# Reading a nanobody interface on a lipoyl domain-containing protein

The target is a lipoyl domain-containing protein from Streptomyces pristinaespiralis.

Target sequence: MAQTTVVTAARPGWVEDGQWDEFQLFVHLSVGAGDRVWKNQPLFDLETVKVRFEVPSPVEGKVLGVYVDDGARVGPNAPIMKIAF

Starting nanobody sequence: QVQLVETGGGLVQPGGSLKLSCAASGSTSGILYMGWYRQAPGKQRELVATMFFNGTTNSEDSVKGRFTISRDNAKNTVYLQMNSLKPEDTAVYYCNADALGEGLQEYWGQGTQVTVSS

Predicted structure:
């Protein structure tokens, strides 16, 4: 039995009010469709003009698919991948 | 808003086939994903098959080789071809979609009953 969750380009806690909508973001995928992942396993990096940081898996599960290509430019809060758990 | 309508359910004998359709209407240009779930009496809803609109598909092990998901882009419709049906496939089958609007939103159809019985 599988539930699913979508992992997005969510605002990190260190970004202040209103600033996230102004960021240009690039996605660097670490996993892809079909991969099993552990809770807290790095799924992708988000790169801004200032920093690059990892986005970890919220669950242990299987990546069902990725909404964007590796290296894609994405908007704030864009859906990146869907995980079954 | 997106509306999903499932059709194609019914009563069929073991070993038979059915083809389910899920037609999406409304603001459909933002749809990124459609999937099929099922819920049998007394059980939790479970994933059956998925279609990511960039090309990736999946199916659960219990239906792999028997069920095939496909898509008609012109009609914003996904299909579930169900072959070699078994009594354990009896369930209400639900269509589900992820679509971008002001954010990512999830939509569900009302379901279509599939009953496999001799």
């Amino acid at each position: 039995m599988a539930q699913t969750t979508v992992v997005t380009a969510a605002r990190p806690g260190w970004v202040e009010d209103g600033q996230w909508d102004e960021f240009q973001l690039f996605v660097h995928l670490s996993v892809g469709a079909g991969d099993r992942v552990w809770k807290n396993q790095p799924l992708f990096d988000l790169e801004t003009v200032k920093v690059r940081f990892e986005v970890p898996s919220p669950v242990e599960g299987k990546v069902l698919g990725v909404y964007v290509d590796d290296g894609a430019r994405v908007g704030p809060n864009a859906p990146i991948m869907k995980i079954a758990f | 808003q997106v509306q999903l309508v499932e059709t194609g359910g019914g009563l069929v004998q073991p070993g038979g086939s059915l083809k389910l359709s899920c037609a999406a209407s409304g603001s459909t240009s933002g749809i990124l994903y459609m999937g099929w779930y099922r819920q049998a009496p007394g059980k939790q809803r479970e994933l059956v098959a998925t279609m990511f609109f960039n090309g990736t598909t999946n199916s659960e092990d219990s239906v792999k080789g028997r069920f095939t998901i496909s898509r008609d882009n012109a009609k914003n419709t996904v299909y579930l071809q169900m072959n070699s049906l078994k009594p354990e496939d009896t369930a209400v089958y639900y269509c589900n979609a992820d679509a971008l609007g002001e954010g990512l939103q999830e939509y569900w159809g009302q379901g279509t009953q599939v009953t496999v019985s001799s």

Every structure here, and every effect on binding, is a computer prediction and not a laboratory measurement.

## First loop and third loop: positions 28 and 98

Briefly: threonine 28 to valine, and predicted binding?

Result: No real effect is predicted, so the parent sequence stays as it is. Thr28 sits in the nanobody's first binding loop (CDR1), counting straight along the chain and not by an antibody numbering scheme. It has no lasting contact with the target, and neither does Val28. Swapping a polar side chain for a greasy one of similar size probably matters little where nothing on the target is in reach.

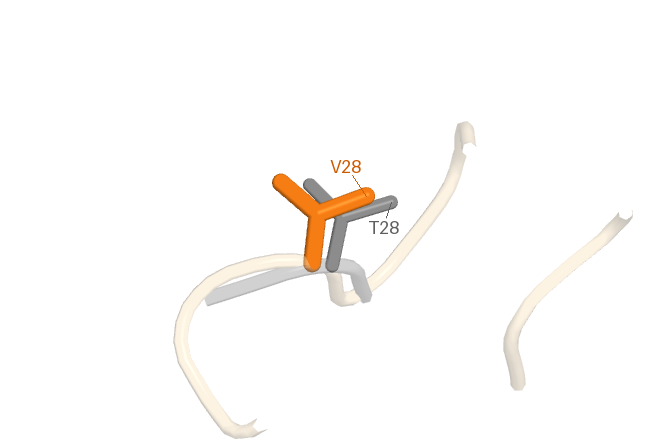
Close-up of threonine 28 to valine, with the old side chain in gray and the new one in orange; no target residue is close enough to be drawn in blue. Each close-up shows one of several predicted models, with close polar atoms joined by dashes; some don't hold up in repeat predictions, and the text doesn't count them.

Does the substitution of aspartate 98 to alanine tend to improve or spoil binding to the target?

Result: It is predicted to spoil it, by a wide margin, and the parent sequence keeps its aspartate. Asp98 lies in the third loop (CDR3), where it hydrogen-bonds to the target's Tyr67 and forms a salt bridge with the target's Lys82. The variant's placement on the target is not predicted with confidence, so its new contacts can't be read. Alanine has no charge and no polar group in its side chain, so it could replace neither interaction, which is the likely reason for the drop.

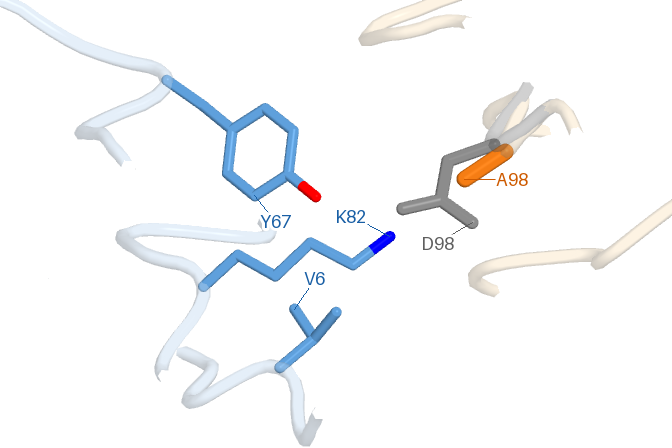
Close-up of aspartate 98 to alanine, the variant laid onto the earlier design's pose, with the target's Val6, Tyr67 and Lys82.

## First loop and second loop: positions 32 and 54

Does leucine 32 to methionine leave the target bound more firmly than the parent sequence does?

Result: No, just about as firmly, according to the prediction, and the parent sequence is unchanged. Leu32, in the first loop, rests against the ring of the target's Tyr67. Met32 keeps that contact and also reaches the target's Pro79. Both side chains are hydrophobic and similar in size, so one probably stands in for the other. The extra contact brings no predicted gain.

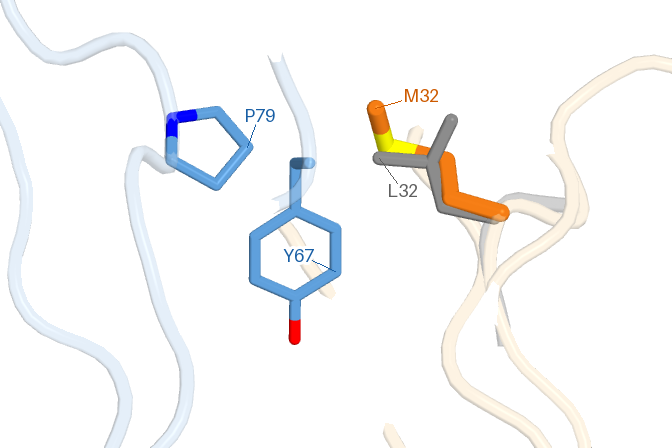
Close-up of leucine 32 to methionine, with the target's Tyr67 and Pro79.

Is leucine 32 to valine likely to hurt the interaction with the target?

Result: No, the predicted interaction stays about the same, and the parent sequence carries on with leucine. Val32 is a little smaller than Leu32 but still touches the target's Tyr67. A modest hydrophobic side chain is probably enough to keep this contact.

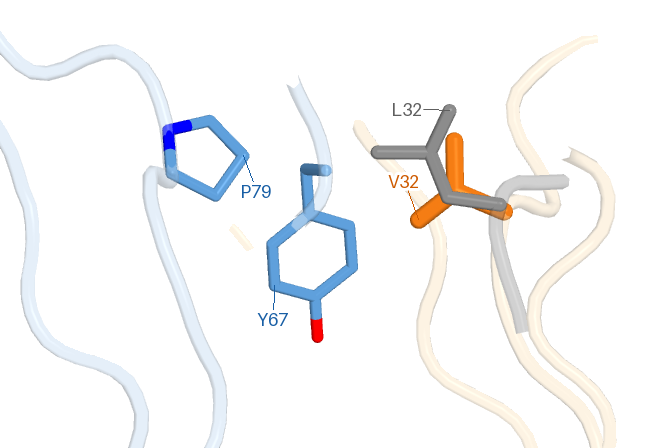
Close-up of leucine 32 to valine, with the target's Tyr67 and Pro79.

Is the variant that joins leucine 32 to tyrosine with asparagine 54 to aspartate worth pursuing for binding?

Result: No, it is predicted to bind worse, and neither substitution is kept. In the parent sequence, Leu32 lies against the target's Tyr67, while Asn54, in the second loop (CDR2), hydrogen-bonds through its side chain to the backbone of the target's Val66. The model does not settle on a reliable placement for the variant, so the fate of both contacts is unclear. Tyrosine adds bulk and aspartate adds a negative charge. Either might disturb the fit, but the pair was tried together and the blame can't be divided.

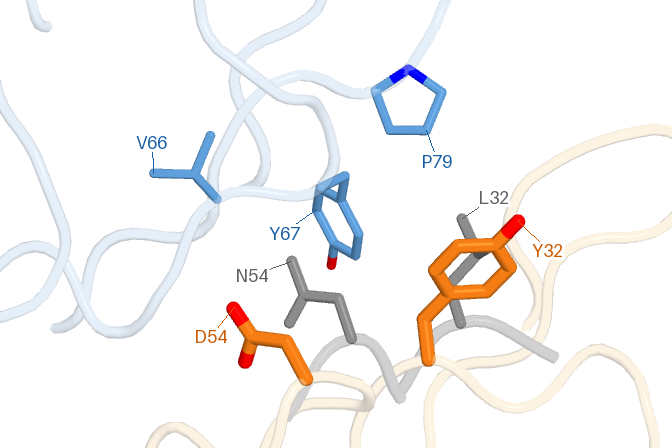
Close-up of leucine 32 to tyrosine and asparagine 54 to aspartate, with the target's Val66, Tyr67 and Pro79.

## Third loop and second loop: positions 104, 50, 52 and 56

Briefly: leucine 104 to isoleucine, and predicted binding?

Result: The substitution is predicted to impair it, and the parent sequence keeps leucine. Leu104, late in the third loop, nestles against the target's Val6 and Pro79, a hydrophobic patch. No dependable placement is predicted for the variant, so the contacts alone don't explain the loss. Isoleucine is just as greasy and the same size, but it branches differently, so the shape of the side chain may be what counts.

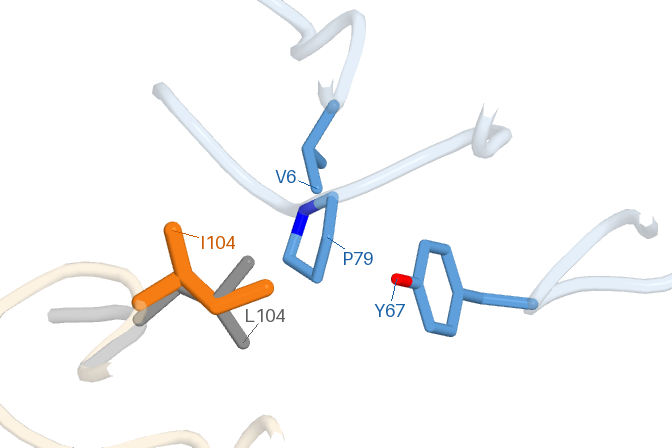
Close-up of leucine 104 to isoleucine, with the target's Val6, Tyr67 and Pro79.

Does threonine 50 to serine tend to improve or spoil binding to the target?

Result: It is predicted to improve it, and Ser50 becomes part of the parent sequence. Position 50 sits at the start of the second loop. Thr50 makes only a glancing contact with the target's Leu64, and Ser50 makes no lasting one. The gain appears next door, where the binder's Phe52 now also touches the target's Val66. Serine is the smaller residue, so it may give Phe52 room to settle more closely.

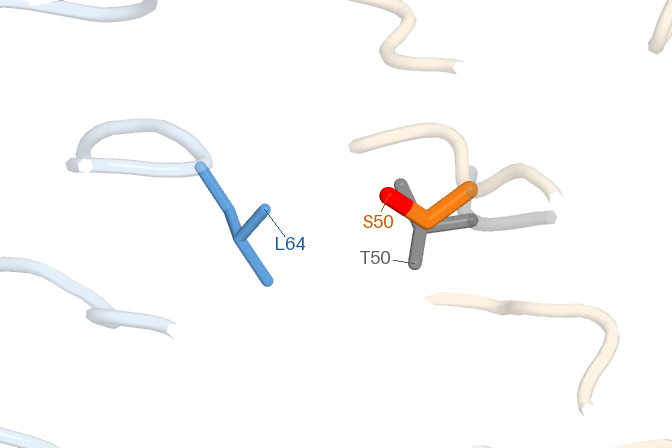
Close-up of threonine 50 to serine, with the target's Leu64.

Does the variant combining phenylalanine 52 to leucine with threonine 56 to tyrosine hold the target more firmly than the parent sequence does?

Result: No, it is predicted to hold it far less firmly, and the parent sequence stays put. Both positions are in the second loop. Phe52 spreads over the target's Leu64, Gly65, Val66, Tyr67 and Lys82, whereas Thr56 only grazes Ala33 and Leu64. The variant's pose is too uncertain to show what replaces these contacts. Leucine lacks the broad, flat ring of phenylalanine, which may matter with so many neighbours, but tyrosine 56 arrived at the same time and this variant cannot separate the two.

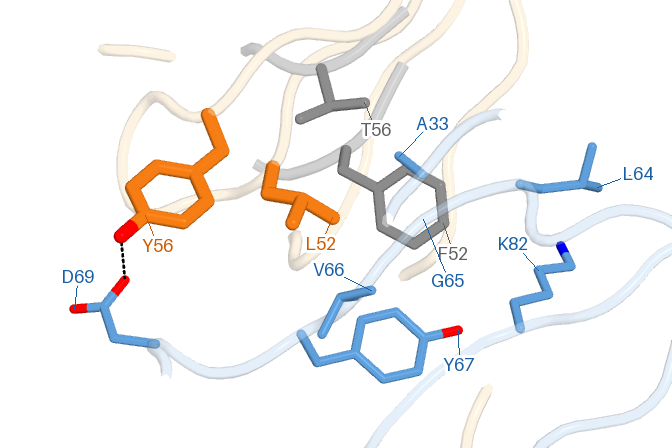
Close-up of phenylalanine 52 to leucine and threonine 56 to tyrosine, with the target's Ala33, Leu64, Gly65, Val66, Tyr67, Asp69 and Lys82.

## Third loop again: positions 100 and 98, with position 32

Is leucine 100 to alanine likely to hurt the interaction with the target?

Result: No, it is predicted to help, and Ala100 enters the parent sequence alongside Ser50. Leu100, in the third loop, touches the target's Pro79, and the much smaller Ala100 still does. Meanwhile the binder's Tyr33 and Asp98 both gain contact with the target's Tyr67. A shorter side chain here may let its neighbours come closer to that ring.

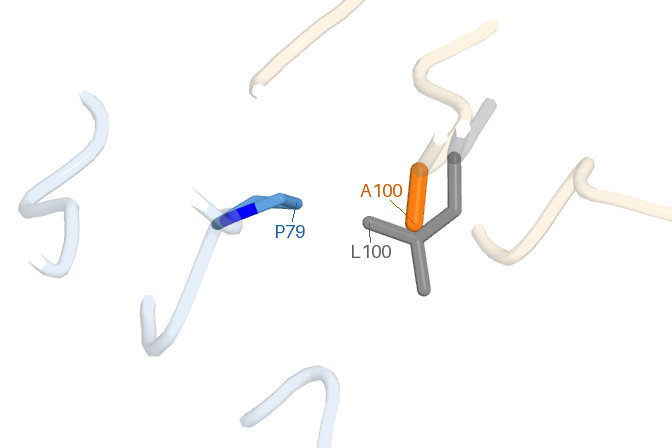
Close-up of leucine 100 to alanine, the old binder laid onto the new pose, with the target's Pro79.

Is the aspartate 98 to threonine variant worth pursuing for binding?

Result: No, it is predicted to bind far worse, and Asp98 remains in the parent sequence. There it hydrogen-bonds to the target's Tyr67, lies against the same residue, and pairs with the positive charge of the target's Lys82. The threonine variant has no trustworthy pose. Threonine is polar but uncharged, so it cannot form the salt bridge. Since alanine 98 also fares far worse, the missing negative charge is a likely common cause.

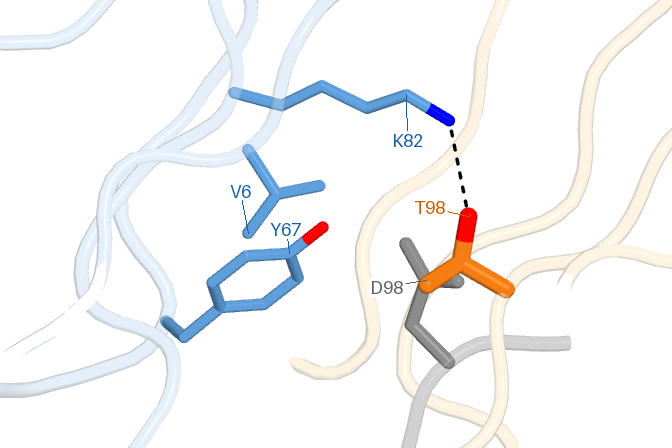
Close-up of aspartate 98 to threonine, with the target's Val6, Tyr67 and Lys82.

Briefly: leucine 32 to methionine together with alanine 100 to leucine, and predicted binding?

Result: The pair is predicted to impair it, and the parent sequence keeps Leu32 and Ala100. At first sight little changes, as Met32 still touches the target's Tyr67 and Leu100 still touches Pro79. The losses lie elsewhere: the binder's Tyr33 and Asp98 no longer lie against Tyr67, and its Glu46 leaves the target's Met1. The bulk of leucine 100 may be pushing its neighbours away, in keeping with the earlier gain from alanine, though the two substitutions were not separated here.

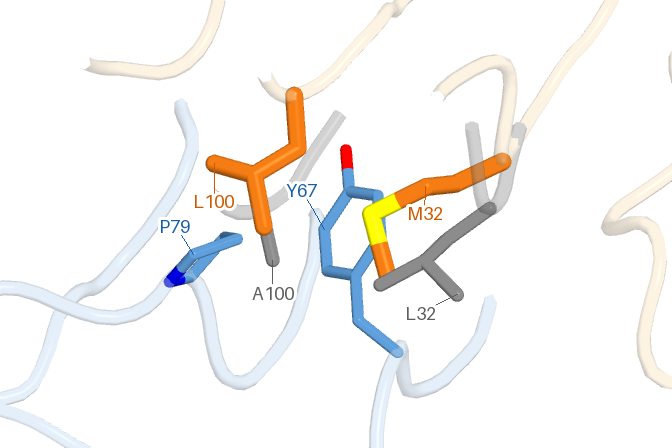
Close-up of leucine 32 to methionine and alanine 100 to leucine, with the target's Tyr67 and Pro79.

## Second loop and the end of the third: positions 52, 104 and 103

Does phenylalanine 52 to lysine tend to improve or spoil binding to the target?

Result: It is predicted to spoil it badly, and the parent sequence keeps Phe52. That side chain covers the target's Leu64, Gly65, Val66, Tyr67 and Lys82. The pose with lysine is not reliable enough to read. Lysine has no aromatic ring, and it brings a positive charge to a place where the target already has one in Lys82, so it is probably a poor substitute on both counts.

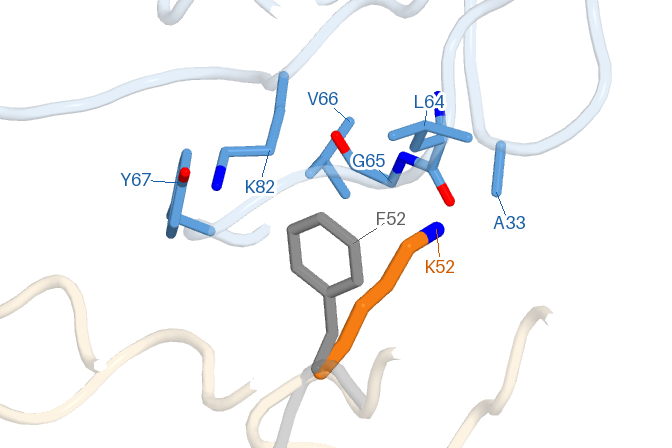
Close-up of phenylalanine 52 to lysine, the variant laid onto the earlier design's pose, with the target's Ala33, Leu64, Gly65, Val66, Tyr67 and Lys82.

Does leucine 104 to aspartate leave the target bound more firmly than the parent sequence does?

Result: No, far less firmly by prediction, and leucine stays. In the parent sequence, Leu104 touches the target's Val6 and Pro79, and its backbone hydrogen-bonds to the backbone of the target's Asn77. Asp104 keeps no lasting contact with the target. The binder's Glu46 also leaves the target's Met1, while its Tyr37 picks up the target's Thr4. A charged side chain is probably unwelcome against a hydrophobic patch.

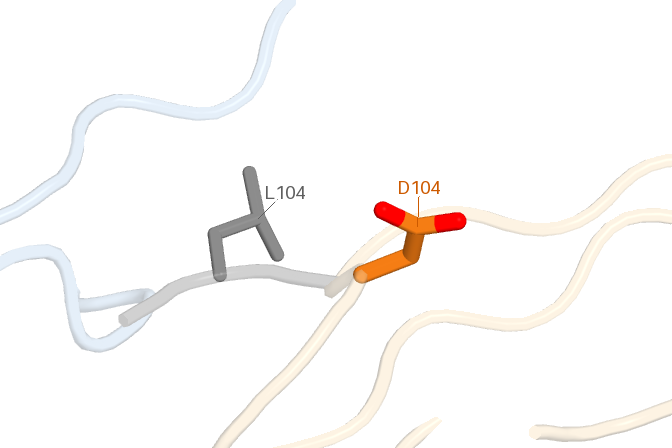
Close-up of leucine 104 to aspartate, the old binder laid onto the new pose; no target residue is close enough to be drawn.

Is glycine 103 to histidine likely to hurt the interaction with the target?

Result: Yes, it is predicted to hurt it severely, and the parent sequence keeps its glycine. Gly103, beside Leu104 in the third loop, passes lightly by the target's Pro76, Asn77, Ala78 and Pro79. His103 finds no stable contact there. The binder's Tyr33 and Asp98 also stop lying against the target's Tyr67, and Glu46 loses Met1. Glycine has almost no side chain, so the bulk of histidine may be more than this close passage allows.

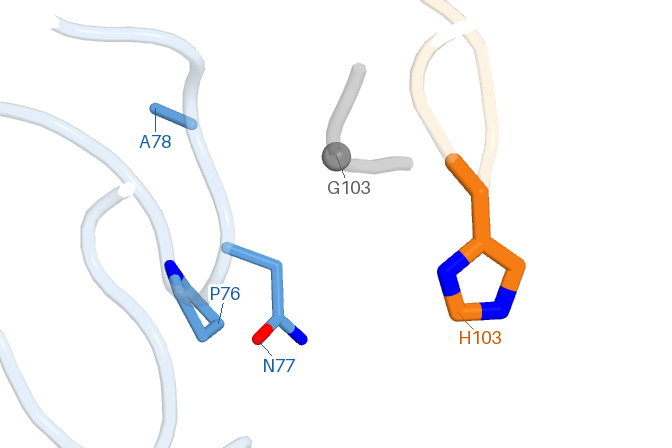
Close-up of glycine 103 to histidine, with the target's Pro76, Asn77 and Ala78.

## Across the loops: positions 34, 98, 52 and 53

Is the variant pairing methionine 34 to arginine with aspartate 98 to glutamate worth pursuing for binding?

Result: Yes, it is predicted to bind better, and both substitutions join the parent sequence. Position 34, in the first loop, has no steady contact with the target before or after. Glu98 keeps the hydrogen bond to the target's Tyr67 and the salt bridge with Lys82, as its negative charge would suggest. The binder's Phe53 now reaches the target's Tyr67, Val68 and Asp69. There are losses too: Tyr33 leaves Tyr67, Glu46 leaves Met1, and Asn54 gives up its bond to the backbone of Val66. The new Phe53 contacts may outweigh these, but which substitution brings the gain is unknown.

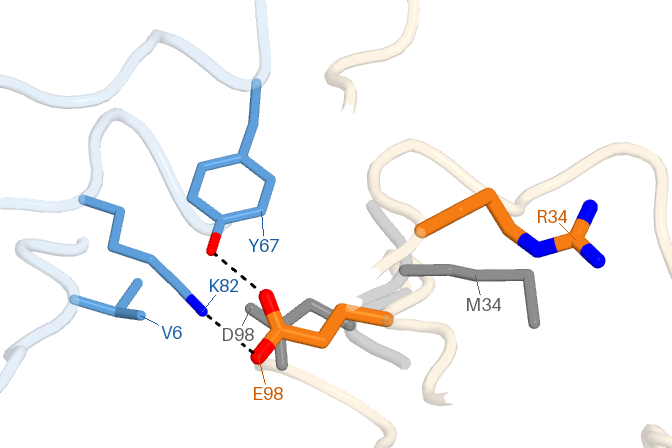
Close-up of methionine 34 to arginine and aspartate 98 to glutamate, with the target's Val6, Tyr67 and Lys82.

Briefly: phenylalanine 52 to leucine on its own, and predicted binding?

Result: The substitution is predicted to impair it greatly, and Phe52 stays in the parent sequence. Phe52 still covers the target's Leu64, Gly65, Val66, Tyr67 and Lys82, and the leucine variant has no dependable pose. With position 56 left alone this time, leucine 52 is enough to cause a large predicted loss. Leucine is hydrophobic, so greasiness alone does not seem to suffice. The aromatic ring is the likelier need.

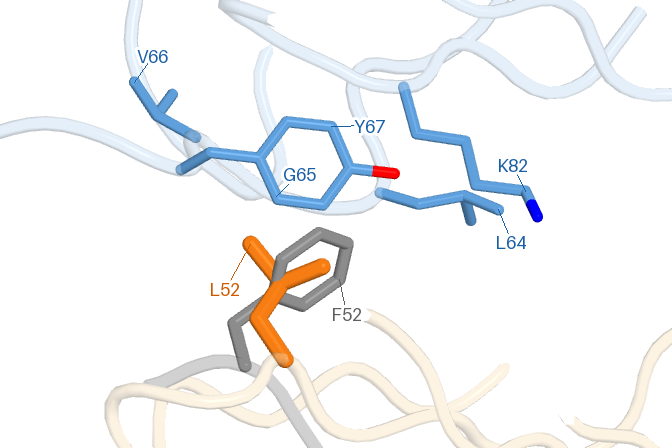
Close-up of phenylalanine 52 to leucine, with the target's Leu64, Gly65, Val66, Tyr67 and Lys82.

Does the variant with phenylalanine 52 to threonine and phenylalanine 53 to methionine tend to improve or spoil binding to the target?

Result: It is predicted to spoil it by a large margin, and the parent sequence keeps both phenylalanines. Phe52 makes the broad contact already described, and Phe53 lies against the target's Tyr67, Val68 and Asp69. No reliable pose emerges for the variant. Both aromatic rings are gone, and threonine is also small and polar. The loss fits the other failures at position 52, but the share due to position 53 can't be told.

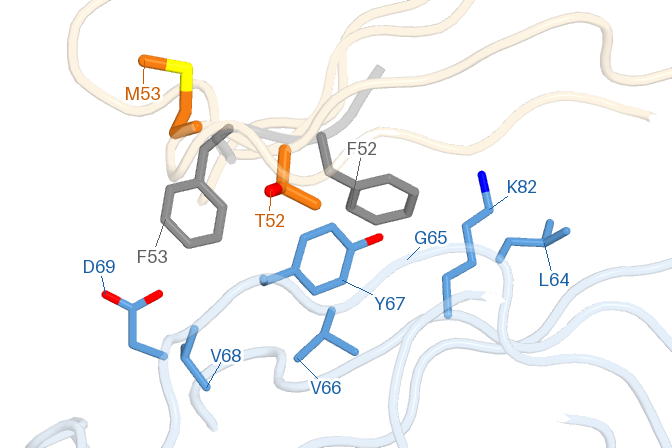
Close-up of phenylalanine 52 to threonine and phenylalanine 53 to methionine, with the target's Leu64, Gly65, Val66, Tyr67, Val68, Asp69 and Lys82.

## The best design and what this target wants

The best design overall carries arginine 34, serine 50, glutamate 98 and alanine 100. It is predicted to bind far better than the starting sequence.

Final nanobody sequence: QVQLVETGGGLVQPGGSLKLSCAASGSTSGILYRGWYRQAPGKQRELVASMFFNGTTNSEDSVKGRFTISRDNAKNTVYLQMNSLKPEDTAVYYCNAEAAGEGLQEYWGQGTQVTVSS

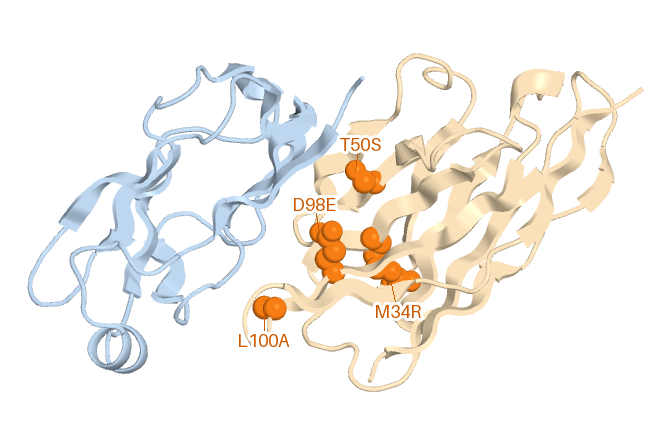
The whole final complex, with the target in pale blue, the binder in pale orange, and the side chains that differ from the start as orange spheres.

The predictions favor a binder that meets this target with an aromatic second loop and an acidic residue in the third. Position 52 needs its phenylalanine, set against the target's Leu64 to Tyr67 stretch and Lys82. Leucine and lysine each do far worse there, as does threonine in a paired variant. Phe53 adds contacts with Tyr67, Val68 and Asp69, though its own worth was never isolated.

Position 98 wants a negative charge facing the target's Lys82 and Tyr67. Alanine and threonine fail badly, while glutamate does well in company with arginine 34. Position 104 wants leucine against Val6 and Pro79: isoleucine is worse, and aspartate far worse.

Position 32 is more forgiving. Methionine and valine match leucine against Tyr67, while tyrosine is in doubt, having been tried only alongside aspartate 54. Small residues suit three other places: serine at 50, alanine at 100 and glycine at 103. Asn58 holds the backbone of Leu64 through its side chain, and Tyr33 rests on Lys82. Neither was varied, so keeping them is the cautious choice. Asn54 seems less essential, since the best design does without its hydrogen bond.

What to avoid, on these predictions, is losing the ring at 52, losing the acid at 98, placing charge at 104, or adding bulk at 103.